The starting design is a 91-residue minibinder that lays its second helix and second strand against ribosomal RNA large subunit methyltransferase H from Pseudomonadota. All structures and binding effects here come from computation, not experiment.

Target: MKVTICAIGRLRAGPELDLIKDYLQRFDRTGRNLGLGPAQIMELEDKKGGGPTAEAALLERAIPKGAKICAMDERGKVMTSPEFADMMGNWRDQGTSDLAFIIGGADGLSKQLRAQADTSLSFGKMVWPHMLARVMLCEQLYRAASIQSGSPYHRV

Starting binder: MEEVVAEYEITIEEYKNDDEPFDEEDDVALLAKYLLWIFLHHALKGPSSKEYKEALFDPEENTITAYVAEVTREGDRVKVQIRELGSAKRR

Here is the predicted structure of the unmutated complex.
Amino acid sequence: MKVTICAIGRLRAGPELDLIKDYLQRFDRTGRNLGLGPAQIMELEDKKGGGPTAEAALLERAIPKGAKICAMDERGKVMTSPEFADMMGNWRDQGTSDLAFIIGGADGLSKQLRAQADTSLSFGKMVWPHMLARVMLCEQLYRAASIQSGSPYHRV
Amino acid sequence: MEEVVAEYEITIEEYKNDDEPFDEEDDVALLAKYLLWIFLHHALKGPSSKEYKEALFDPEENTITAYVAEVTREGDRVKVQIRELGSAKRR
């Protein structure tokens, strides 16, 4: 099950980008024989600053056709790492070929795009900086693959 | 304006074994843990301290709060201290 992270905004070189790349490489390696991954990030920039509506058009073009869509939204479900791993495993087992995560810009996701999502995921009450939200998602992807493999990285 | 609002300390061994689920922990504590992860991943062979500036938005209160996190490593221990710089309503 291919994973695409569609995110508004570009990251500069630094520890956050390095950590994201490392987690995604670990996810790809761990998930290879589990039907999870590979994963990629598509960074999308609205140079005109048209807000959530303009950003939605960019995100929609980046989402693979027929993908399951998980919106990153503070109003979404708070899941444990085992619950998140189960969600990914269930979609894989249902024959889903593409899973897309969508991360909005500073003003969040448009209502129309949120309504298109198959589910929504929250890291808690707060709206996180988009850079940290990406790090958190990528860590949780690797942790989900580790749970599915029985790896010691996630200890329950 | 610059009061300490969180302090978290962990050993490098505890970091390697710690479990960070999606749960309903305090948001400042969660910020501290991810800043520790970023620091430990990149700086295990690098500088012994780093300062981070971050902001969290509370949509219920319509408030942006700015934080400064100082992360320091002393041997096998790593400590983060988060200070609140201030908050403002977002319109």

Along the binder's helix, D27 meets target M126, L30 and L31 lean on target W128, and Y34 covers target V135 and M136. Farther on, binder I38, H41 and H42 meet the target helix spanning P15 to D22. On the strand, binder L56 rests against target M126 and W128, while F57 pairs backbones with target V127.

Round 1 is I38→N + F57→Y, and this variant is predicted to bind worse than the start. Binder I38 lay against target P15 and E16, and polar asparagine may suit the proline ring less well. The variant cannot be placed reliably, though, and neither replacement is tested alone.

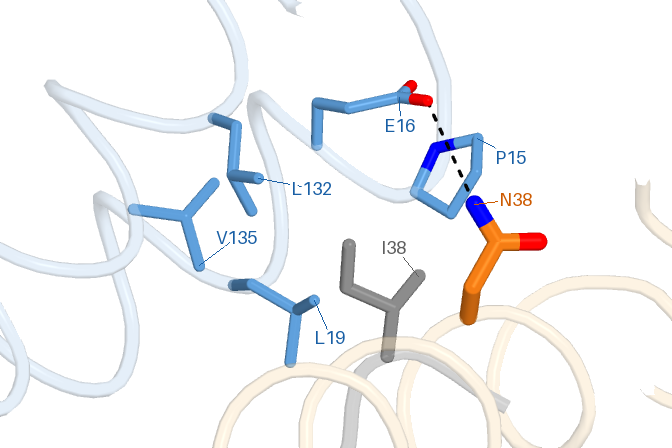
Binder I38→N near target P15, E16 and L19, with the old side chain gray, the new one orange and target residues blue. Here and below, any dashes link polar atoms that lie close in one sampled model; the text goes by what most predictions agree on, which may be fewer bonds.

In round 2, grafting D27→A + F57→Y onto the start loosens its modelled grip. Alanine shortens the side chain that met target M126, and tyrosine adds a hydroxyl near target V127. Without a dependable pose, the cause stays open.

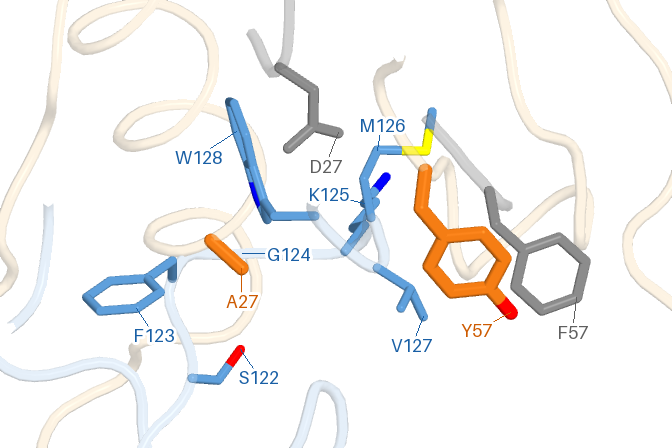
Binder D27→A + F57→Y, laid onto the earlier pose beside target M126, V127 and W128.

Round 3, F22→Y + F57→A, gives a predicted loss in affinity and no trustworthy placement. Binder F22 had no steady target contact, whereas the F57 ring lay against target V127, so losing that ring is a plausible but unproven cause.

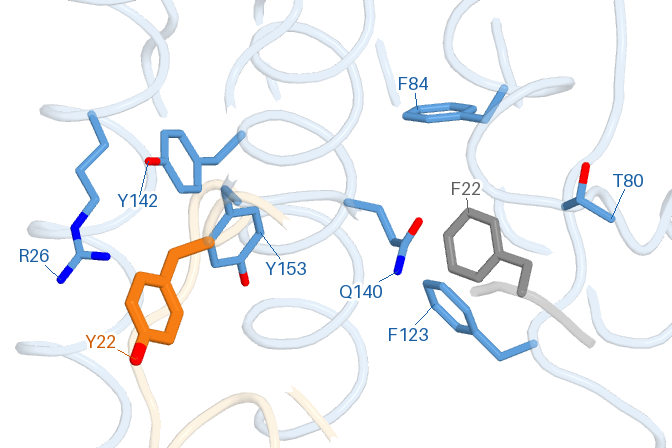
Binder F22→Y, laid onto the earlier pose with target F123, Q140 and Y153.

Round 4 tries D18→G + H42→Q, which is predicted to bind better than the start. Binder position 18 only grazes target Y153 either way. Q42 keeps the contact with target P15 but gives up histidine's hydrogen bond to the target's own D18. These contacts do not explain the gain, though glycine may let its loop relax. Both replacements enter the working design.

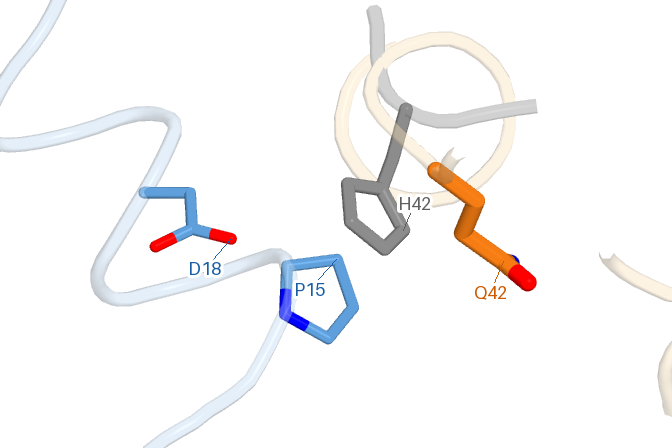
Binder H42→Q beside target P15 and D18.

In round 5, adding H41→D + P59→Q greatly loosens the modelled grip, leaving no reliable pose. Binder H41 touched target D18, L19 and D22 and hydrogen-bonded to that D18's backbone, while binder P59 sat against target E74 and V127. An aspartate would probably be repelled by the two target aspartates, although losing the rigid proline may also matter.

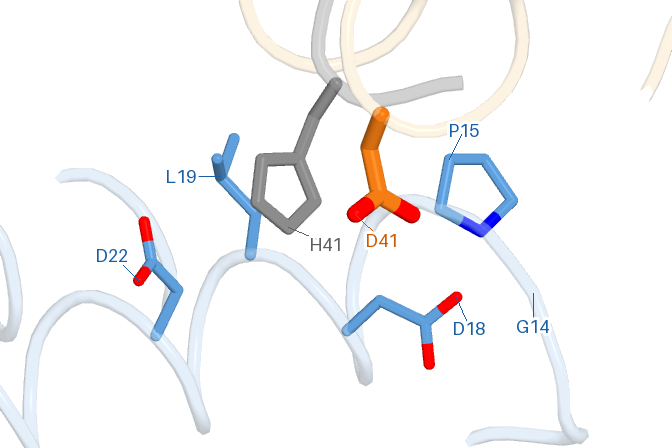
Binder H41→D with target G14, P15, D18, L19 and D22.

Round 6, H41→D + L56→Y, brings a large predicted loss in affinity, again without a credible placement. Tyrosine may crowd the spot where binder L56 met target M126 and W128. Two large losses sharing H41→D strengthen the case for charge repulsion without isolating it.

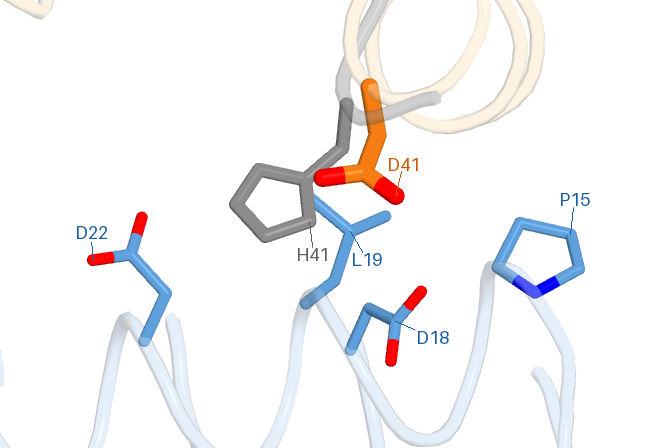
Binder H41→D facing target P15, D18, L19 and D22.

Round 7 is Y34→V + F57→Y, expected to bind better than the working design. Binder Y34 touched target V135, M136 and E139, hydrogen-bonding to the last; the smaller V34 meets target W128 instead. Y57 keeps both the packing and the backbone bond with target V127. Elsewhere, binder F22 reaches target E139, and binder K33 is no longer near the like-charged target R143. Since F57→Y also appeared in two losses, valine fitting this hydrophobic patch is a tempting explanation, but the gain belongs to the pair. Both carry forward.

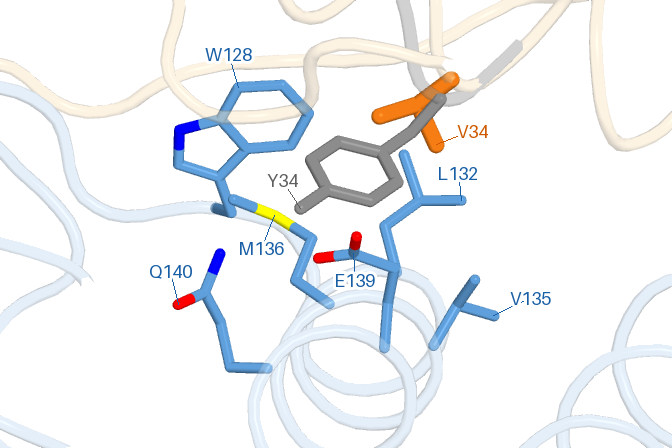
Binder Y34→V among target W128, L132, V135, M136 and E139.

In round 8, introducing D27→N + L30→V sharply weakens the computed hold. Binder D27 touched target M126 and hydrogen-bonded to target W128, which binder L30 also contacted. Valine may fall short of that ring, and asparagine changes the charge and hydrogen bonding, but the pose is too uncertain to check either idea.

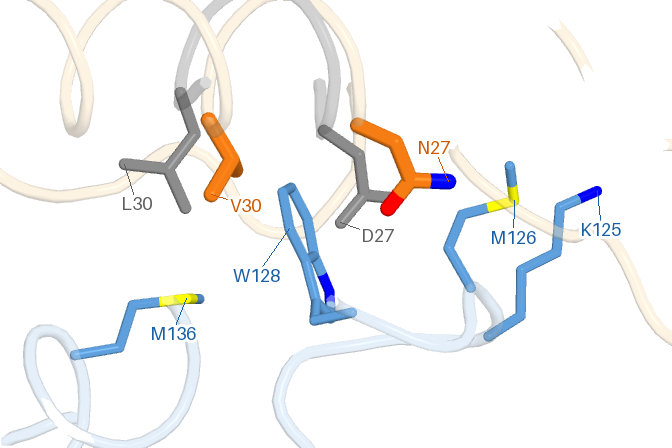
Binder D27→N + L30→V beside target M126, W128 and M136.

Round 9, D19→F + L35→F, comes out as a predicted loss in affinity. Binder D19 rested on target Y153, whereas F19 only brushes it and target R143. F35 loses leucine's faint contact with target L132. Although new contacts form elsewhere, binder D58 loses its salt bridge to target K125 and its contact with M126. Neither added ring seems to find a useful surface.

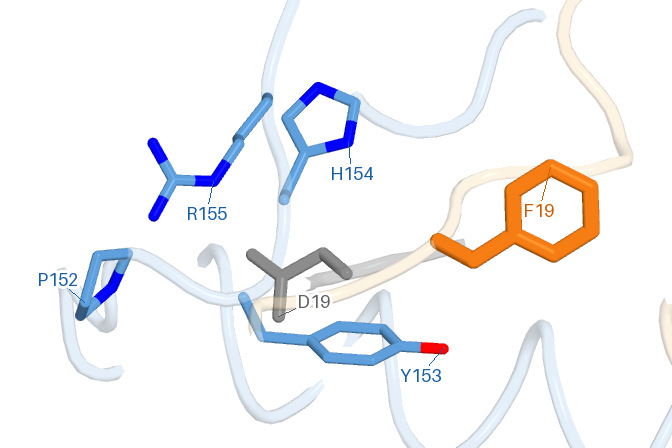
Binder D19→F near target P152, Y153, H154 and R155.

Round 10 tries K50→R + Y57→N, predicted to bind worse than the working design. Binder R50 gains only a glancing contact with target P15. N57 still touches target V127 and keeps the backbone bond. The contacts barely change, so I can only infer that a small amide covers the valine less well than a ring.

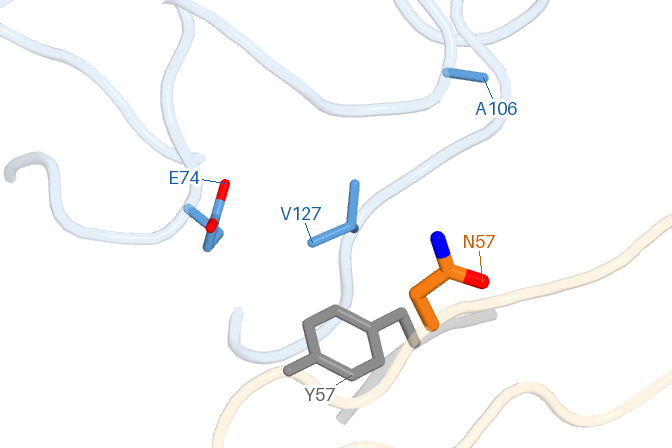
Binder Y57→N with target E74, A106 and V127.

In round 11, grafting on L31→E + Y57→F greatly loosens the modelled grip, and no convincing pose emerges. Phenylalanine restores a residue that already paired with target V127. Glutamate is the likelier culprit, since it puts a charge where binder L31 lay against the ring of target W128.

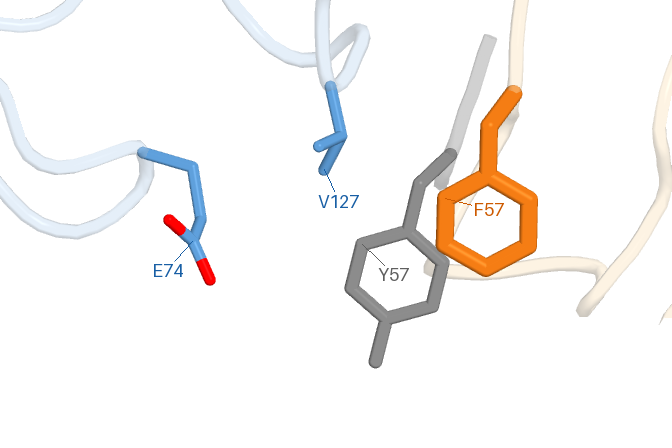
Binder Y57→F beside target E74 and V127.

Round 12, E2→G + D19→E, yields essentially no change in predicted affinity. Binder position 2 has no lasting target contact either way, and E19 trades aspartate's contact with target Y153 for a light touch on H154. Neither replacement is kept.

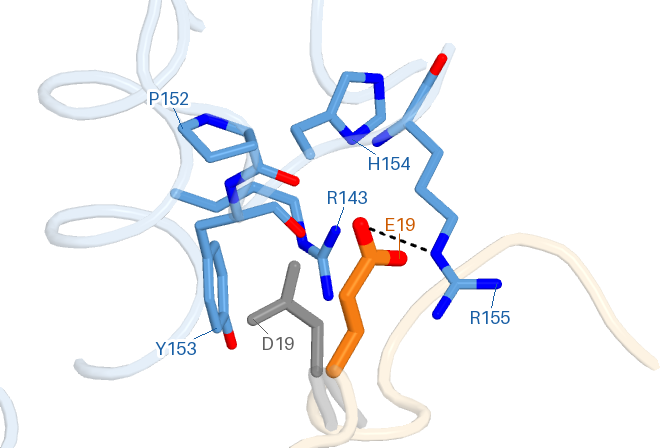
Binder D19→E near target R143, Y153, H154 and R155.

Round 13 is D27→P + V71→M, predicted to bind far better than the working design. Binder P27 stays against target M126 but loses the hydrogen bond to W128, and position 71 makes no steady contact before or after. Binder G18 gains a backbone hydrogen bond to target R143, and V34 gains target L132. Meanwhile, binder F22 leaves target E139 and K33 again nears target R143. Proline may steady the early part of the helix while offering methionine a nonpolar neighbour, though an indirect effect of M71 is possible. Both are kept.

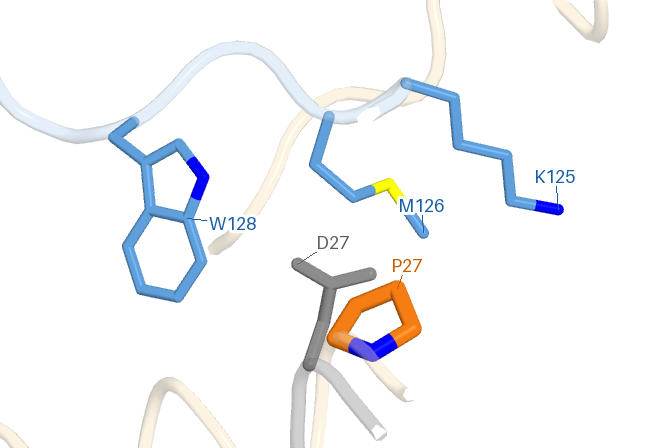
Binder D27→P beside target K125, M126 and W128.

In round 14, adding D19→E + P21→E weakens the computed hold. Binder E19 turns a faint contact with target R155 into a salt bridge, and position 21 has no steady contact either way, so the contacts do not explain the loss. D19→E was part of a neutral pair earlier, which hints that P21 helps shape the loop.

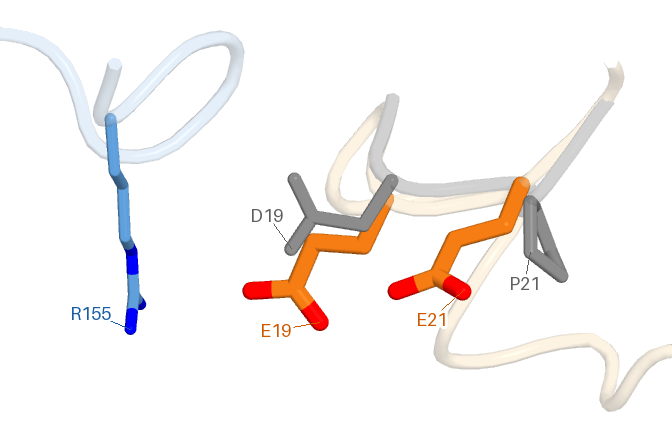
Binder D19→E + P21→E with target R155.

Round 15, Y15→F + E20→I, produces a large predicted loss in affinity. Binder Y15 and E20 only skimmed target Y153 and R143, respectively, and their replacements make no stable contact. Binder F22 now meets target F123 and Q140, and K33 leaves the vicinity of target R143. Such faint lost contacts hardly account for the drop; the loop may have rearranged.

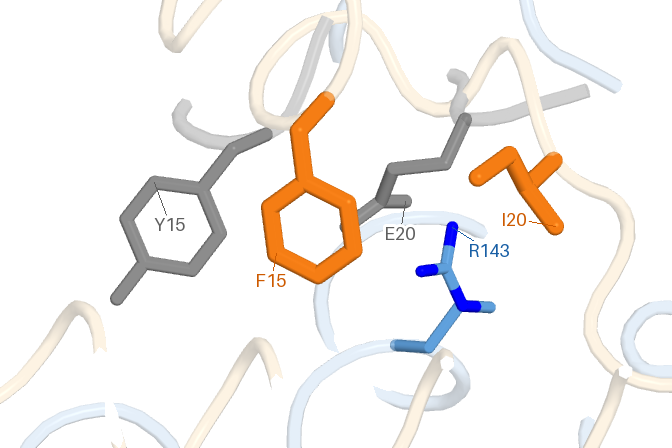
Binder Y15→F + E20→I with target R143.

The best design overall comes from round 13. It carries D18→G + D27→P + Y34→V + H42→Q + F57→Y + V71→M, has a confidently modelled interface and is predicted to bind far better than the start.

Final binder: MEEVVAEYEITIEEYKNGDEPFDEEDPVALLAKVLLWIFLHQALKGPSSKEYKEALYDPEENTITAYVAEMTREGDRVKVQIRELGSAKRR

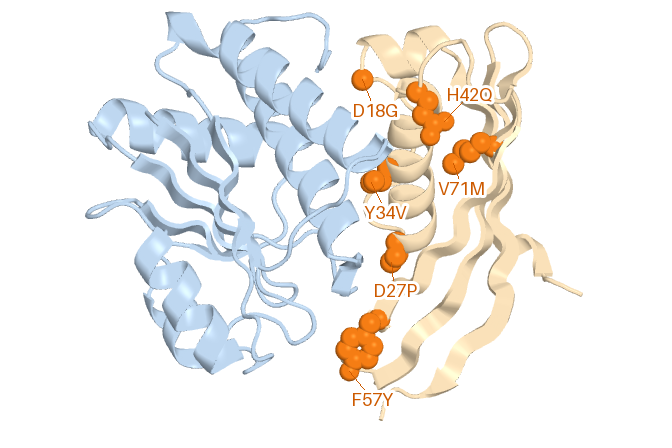
The final complex, with the target pale blue, the binder pale orange and side chains that differ from the start as orange spheres.

For this target, the predictions favor nonpolar cover over its M126, W128, L132, V135 and M136, supplied by binder proline at 27, leucines at 30, 31 and 56, and a compact valine at 34. They also favor a strand paired with target V127, with an aromatic ring at binder 57. Binder I38, H41 and Q42 cover the target helix from P15 to D22, while binder D58 and R90 form salt bridges to target K125 and D107.

Because replacements came in pairs, the warnings are inferences: avoid acids at binder 31 and 41, a shorter side chain at 30, extra bulk at 56 and small residues at 57. Treat binder Y15, E20 and P21 cautiously too, since variants changing them lose predicted affinity even though these residues hardly touch the target.